The target was an RNase III domain-containing protein from Teratosphaeriaceae.

Target sequence: MPNKLGHAKSLIQDLAGYRFKDENLLLDALDTTGLRIQQSNQRLALLGDAILKFIILDEWYPTGTPKGAGNEHVSRIGSNANLAAAARLHGIEACVLTNPGHRGPVSQATLSTTVEAIIGAVYLDSEKDVDAVHTFMEALGLTVPGTGL

Starting minibinder sequence: SRERARRAVLRILIRAIARGRRLIVAIREAIRRGSRREYEFFAQQYDRIARFARRVRREDRHWLRDDGEIRAQYYELRRLLREVKALLARLEAQ

Co-folded model of the target and the binder:
């Protein structure tokens, strides 16, 4: 447990240059067990889902492309499959706190929820710094194509 | 201002290289397991990095000409992109 939080802190700093002020927010985002927090990371993930969509649309609006293009970006980037693949590529899967006795890979749904929960945690810990969240999403490849990576 | 622009290009090149290396490891593992589950994601990430490399060549040509560090990172990125492309072709063919 302490090794997973420490690993996650290091990973997020290396990926996006973000250093958590409140490590309990990050711990809450990683904790899918339901043992310490009854709802697991679901509340942070709900917040993170909203912030994810906001940042994608904030990035899309200046492009001037039709509403349908904006909707496609949100749907594709925010899909469970896409979020889970980003988590696997960047090493987030190893950081997830799972129930004792869990074996094998972390599920797609759990990985997707955890990415959203970390987004919510960055948003809160940064005191609602949208640019910090955008930088984290860019590091994971979760932004609108055509700017940066 | 000019130094800020230089550092911004270099920073993104370094991140692109790191992602390219992660893609190489991930695609090799997918080939070993016979799993094409994430092929479209890998291809999408390749395309994003490849587009960035083309923008550097088009818009930052003076850096490639005049800055040895940026030039070295750019050519390393090009090398990684060729390897990622080859691995994607192998994964697709399975």
């Amino acid at each position: 447990m302490p090794n997973k939080l420490g690993h996650a802190k290091s990973l997020i700093q290396d990926l996006a240059g973000y250093r958590f002020k409140d490590e309990n927010l990050l711990l809450d985002a990683l904790d899918t067990t339901g043992l310490r927090i009854q709802q697991s990371n679901q509340r942070l993930a709900l917040l993170g889902d909203a912030i994810l969509k906001f940042i994608i649309l904030d990035e899309w609006y200046p492009t001037g492309t039709p509403k349908g293009a904006g909707n496609e970006h949100v749907s594709r980037i925010g899909s469970n499959a896409n979020l889970a693949a980003a988590a696997r590529l960047h090493g987030i899967e190893a950081c997830v706190l799972t129930n004792p006795g869990h074996r094998g890979p972390v599920s797609q749904a759990t990985l997707s929820t955890t990415v959203e929960a970390i987004i919510g945690a960055v948003y809160l810990d940064s005191e609602k710094d949208v640019d910090a969240v955008h930088t984290f999403m860019e590091a994971l490849g979760l932004t609108v194509p055509g700017t940066g990576l | 201002s000019r130094e800020r622009a230089r550092r911004a290009v270099l920073r993104i090149l370094i991140r692109a290289i790191a992602r390219g290396r992660r893609l190489i490891v991930a695609i090799r593992e997918a080939i070993r397991r016979g799993s094409r589950r994430e092929y479209e994601f890998f291809a999408q990430q390749y395309d994003r990095i490849a587009r960035f490399a083309r923008r550097v060549r088009r818009e930052d040509r003076h850096w490639l000409r005049d800055d040895g560090e940026i030039r070295a990172q750019y050519y390393e990125l090009r090398r990684l992109l060729r390897e990622v492309k080859a691995l994607l072709a192998r994964l697709e063919a399975q």

All the complexes were modelled, so structures and binding outcomes alike were predictions rather than measurements.

The first step made two replacements in the binder, A26I and F41V, and with them the predicted affinity fell sharply. Ala26, on the first helix, had only grazed the target's Leu89, while Phe41, on the second, had rested against the target's Ala85, Ala86 and Leu89. The variant could not be placed reliably. Valine may have been too short for that nonpolar patch, or isoleucine too bulky beside it.

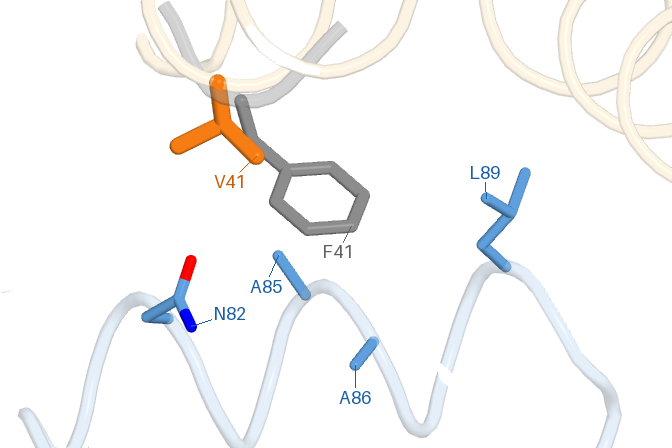
F41V overlaid on the earlier pose, with the old side chain gray, the new one orange, and target residues Asn82, Ala85, Ala86 and Leu89 blue. In every panel, a dashed line is a polar contact in that particular model; only those that persist from model to model count as bonds in the text.

A charge reversal in the binder, E38R, greatly weakened modelled binding. Glu38 had lain against the target's Ala85 and formed a salt bridge with its Arg88. No dependable complex emerged, plausibly because arginine removed that attraction and set one positive charge against another.

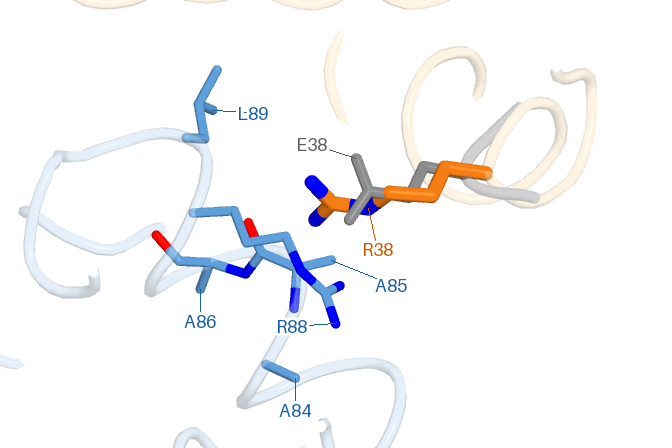
E38R overlaid on the earlier pose, near target residues Ala85, Arg88 and Leu89.

The I12V change seemed to do essentially nothing to predicted binding. Isoleucine and valine both touched Leu149 at the end of the target chain, so this contact apparently tolerated a side chain one carbon smaller. The incumbent kept Ile12.

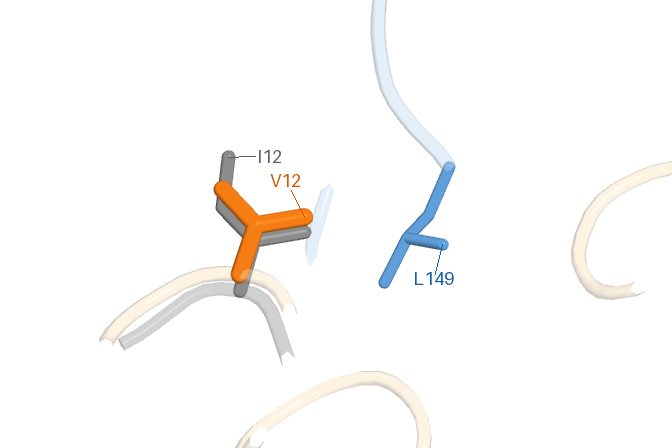
I12V beside the target's Leu149.

Relative to the incumbent, R22Y with F41I was predicted to strongly disfavor complex formation. The binder's Arg22 had leaned on the target's Leu89 and His90, next to the patch under binder Phe41, and the new contacts could not be established. Isoleucine is nonpolar but lacks a broad, flat ring, which may have mattered, although the tyrosine could also have been responsible.

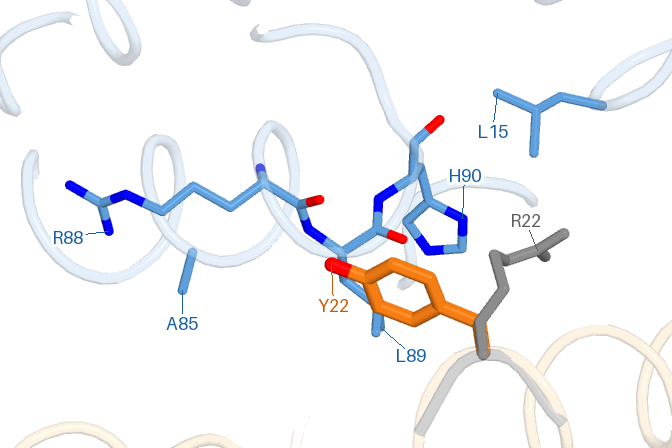
R22Y overlaid on the earlier pose, near target residues Arg88, Leu89 and His90.

With R19L and E38A together, the expected affinity dropped steeply. The binder's Arg19 had hydrogen-bonded to the backbone of the target's Glu138 and Ala139 and touched its Leu149. A leucine side chain cannot make those bonds, nor can alanine replace Glu38 in a salt bridge. The variant had no clear placement, and this step alone could not apportion the loss.

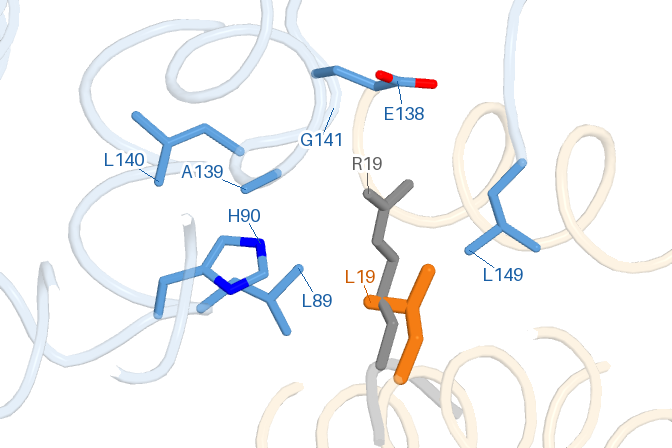
R19L among target residues Leu89, His90, Glu138, Ala139 and Leu149.

The next pair in the binder, R15H and E38Q, weakened computed binding severely. Arg15 had only brushed the target's Leu15 and Leu149. Glutamine kept roughly the shape of Glu38 without its charge, so the salt bridge was the natural suspect, but with two replacements and no trustworthy arrangement, that remained an inference.

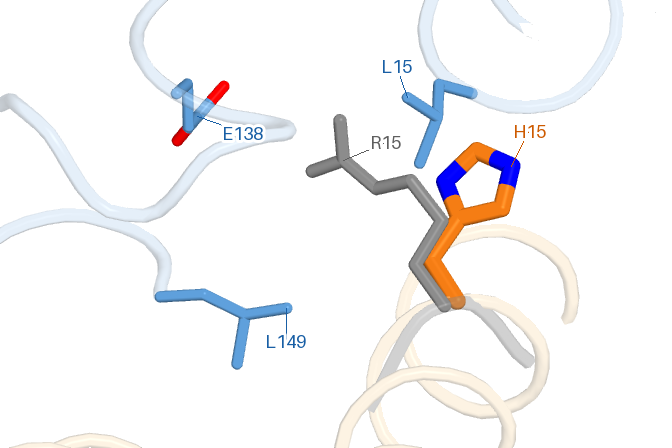
R15H overlaid on the earlier pose, with target residues Leu15, Glu138 and Leu149.

The combined E38V and R48L change seemed to hurt badly in the prediction. The binder's Arg48 had hydrogen-bonded to the target's Thr143 and the backbone of its Leu149, and had also lain against its Pro145. The new geometry was uncertain. Both replacements put a nonpolar side chain where a charged one had made polar contacts, and either could have been costly.

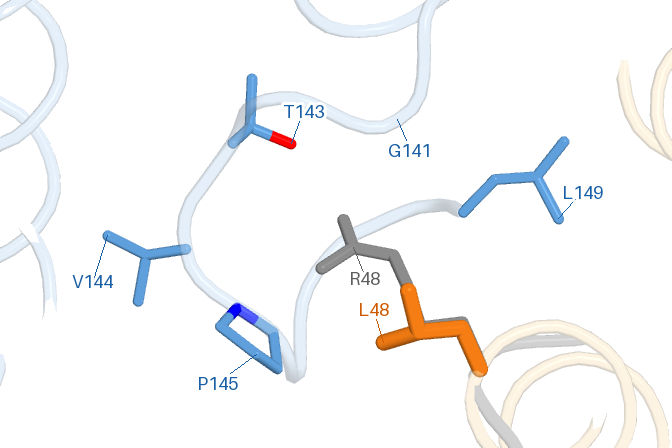
R48L overlaid on the earlier pose, near target residues Thr143, Pro145 and Leu149.

Compared with the incumbent, still the starting design, R37K with R55K appeared to disfavor the modelled complex. Arg37 had sat near the like charge of the target's Arg88, and Arg55 had hydrogen-bonded to the backbone of the target's Gly148. Neither lysine held a steady contact, though binder Arg48 gained one with target Gly141. Since the charges were preserved, arginine's reach or hydrogen bonding may have made the difference.

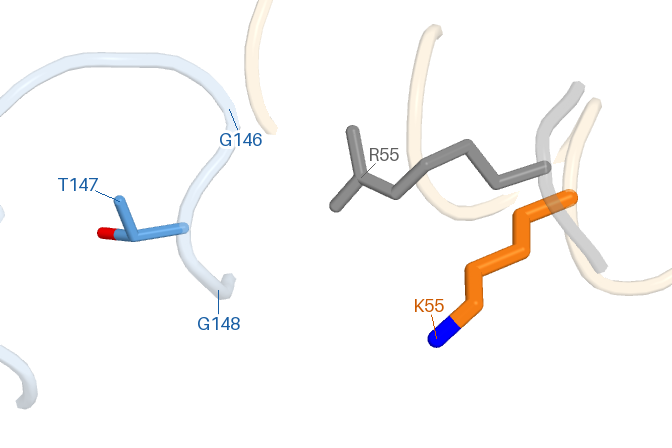
R55K beside target residues Gly146, Thr147 and Gly148.

With A16H, predicted affinity for the target decreased greatly. The binder's small Ala16 had fitted against the target's Leu149, and the histidine variant found no convincing fit. A larger, more polar ring probably could not be accommodated there.

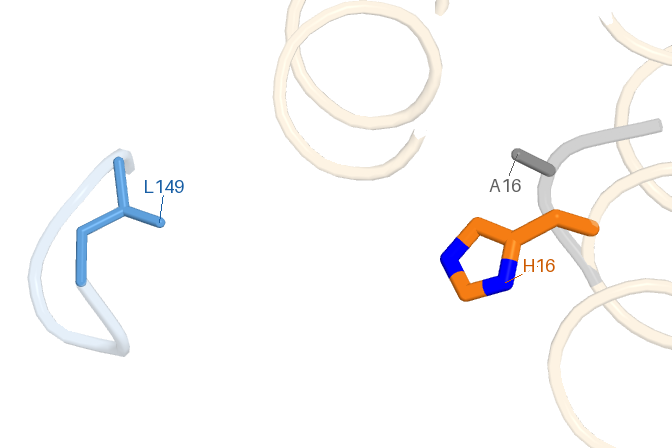
A16H next to the target's Leu149.

A lone replacement in the binder, R19L, strengthened predicted binding and was carried forward. Leucine gave up the backbone bonds to the target's Glu138 and Ala139 and lightly touched its Leu89 and His90. Elsewhere, binder Gln44 gained a hydrogen bond to target Arg76, binder Arg48 moved its backbone bonds from target Thr143 and Leu149 to Glu138, and binder Ala16 left Leu149.

The benefit may have come from this wider rearrangement as much as from the leucine's own contacts. The result also pointed to E38A as the damaging half of the earlier pair.

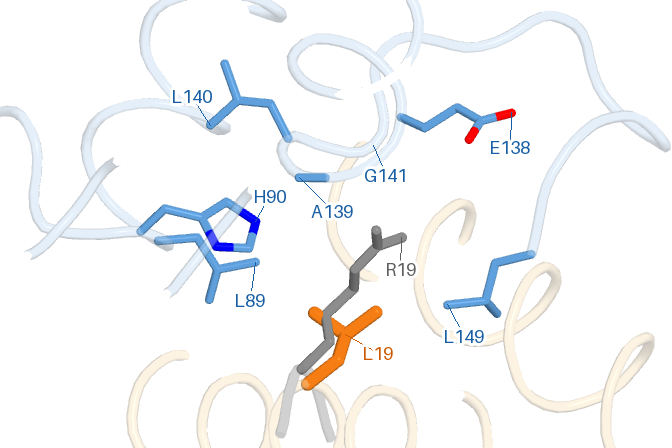
R19L with target residues Leu89, His90, Glu138 and Ala139.

The E40I change seemed to hurt computed binding and was not kept. The binder's Glu40 had made only glancing contact with the target's Arg76, and isoleucine made no lasting contact. A loose attraction between opposite charges may have been lost, though so faint a contact explained little.

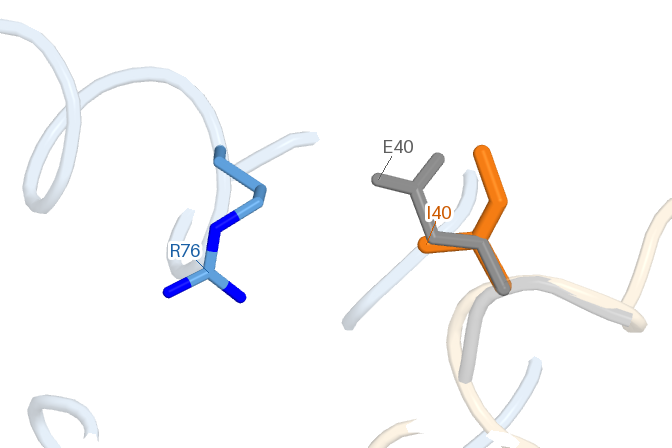
E40I near the target's Arg76.

Against the incumbent, R48Q with R55M was predicted to disfavor the complex heavily. By then, binder Arg48 bonded to the backbone of target Glu138 and rested on target Leu149, whose backbone accepted a hydrogen bond from binder Arg55. The variant could not be positioned with confidence. Losing those bonds, or the positive charges, may have loosened the hold on the target's tail, but neither replacement was tested alone.

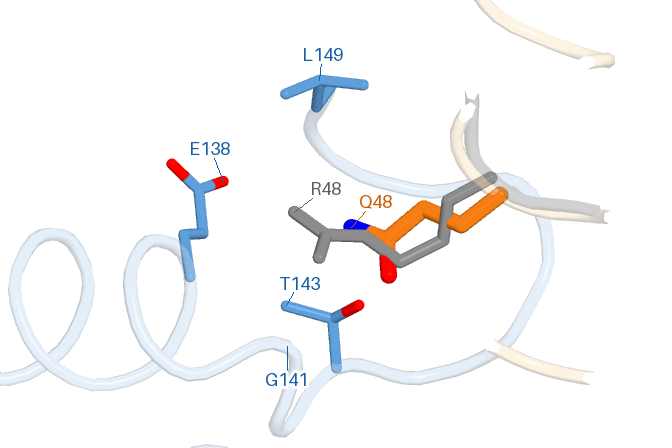
R48Q overlaid on the earlier pose, with target residues Glu138, Gly141, Thr143 and Leu149.

When F41V was made by itself, the expected affinity plunged. The binder's Phe41 had still covered the target's Ala85, Ala86 and Leu89, and with valine no reliable complex was found. This time the loss belonged to position 41 alone. Alanines leave a low, nonpolar surface on a helix, which an aromatic ring could presumably reach and cover where valine could not.

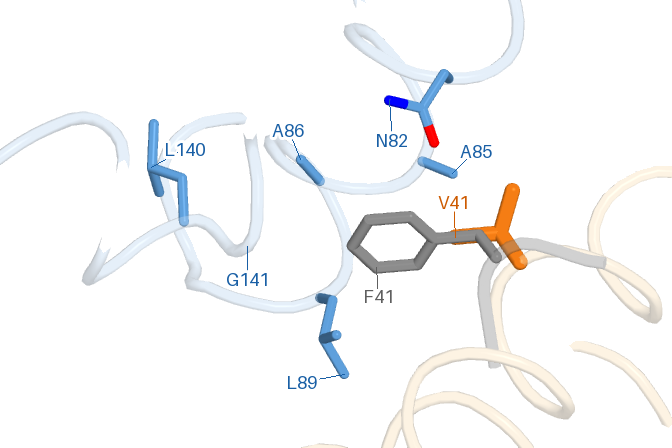
F41V facing target residues Asn82, Ala85, Ala86 and Leu89.

Two replacements in the binder, I17V and R37D, strengthened modelled binding, and both were kept. Position 17 had no steady target contact before or after. At position 37, aspartate removed a positive charge near the target's Arg88 and hydrogen-bonded to its Gln108, making it the likelier, though unproven, contributor. Binder Ala26 also settled against target Leu89 and binder Phe41 against target Asn82, while binder Arg33 came close to Arg88.

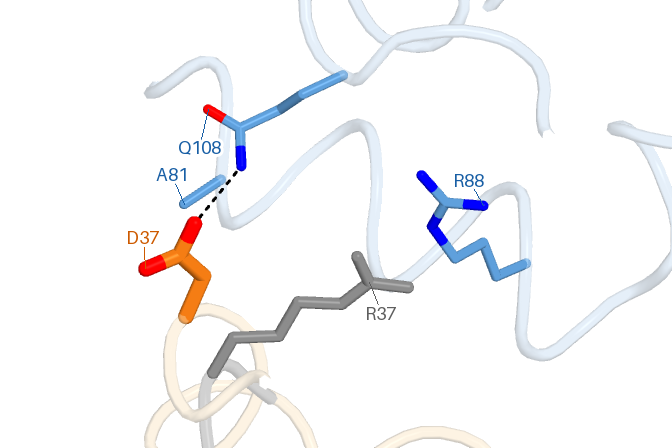
R37D with target residues Ala81, Arg88 and Gln108.

The S35R change seemed to help predicted binding and joined the incumbent. Ser35, in a binder loop, had made no consistent contact, whereas arginine lay against the target's Arg88 despite their like charges. Binder Arg33 moved from Arg88 to the target's Pro105, and binder Asp37 and Phe42 gained contacts with target Ala81 and Ala85, respectively. Arginines can stack, and the added packing may have outweighed a repulsion softened by the binder's nearby acids.

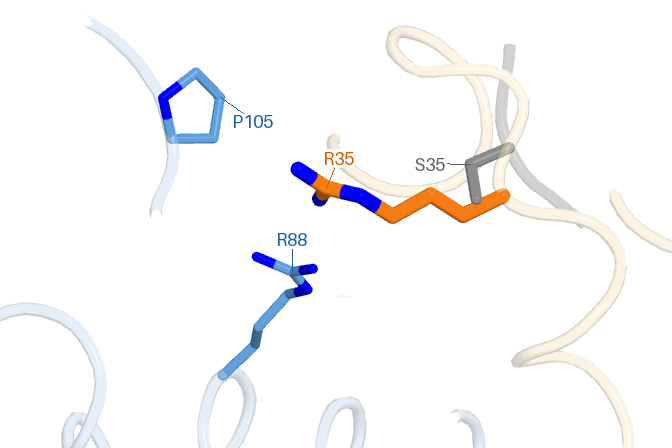
S35R with target residues Arg88 and Pro105.

The best design overall therefore carried I17V, R19L, S35R and R37D. It was predicted to bind far better than the start, with a confidently modelled interface.

Final sequence: SRERARRAVLRILIRAVALGRRLIVAIREAIRRGRRDEYEFFAQQYDRIARFARRVRREDRHWLRDDGEIRAQYYELRRLLREVKALLARLEAQ

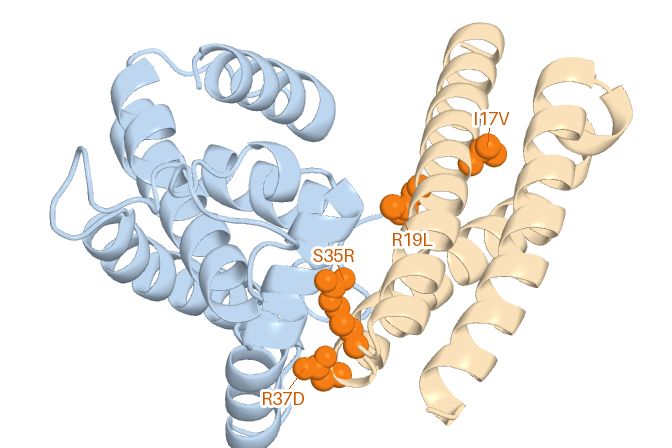
The whole final complex, with the target pale blue, the binder pale orange, and side chains that differ from the start as orange spheres.

What the predictions favored against this target was, first, nonpolar cover for its helix at Ala85, Ala86 and Leu89. The binder's aromatic Phe41 was central, with Phe42 beside it, while its Leu19, Arg22, Leu23 and Ala26 gathered around the target's Leu89. Second, they favored an acid at binder position 38 to pair with target Arg88, since every variant lacking Glu38 fared far worse. Nearby, they favored Arg35 in the binder loop and a design whose Asp37 reached target Gln108.

Polar binder side chains held the backbone of the target's tail, with Gln44 bonding to Thr143, Gln45 to Gly141 and Arg55 to Leu149. Keeping binder Arg48 and Arg55 looked prudent, although they were changed only in paired replacements and Arg48 had no steady contact in the final model. The things to avoid in the binder, by these predictions, were a small branched side chain at 41, loss or reversal of the charge at 38, a bulky ring at 16, and a nonpolar substitute for Glu40.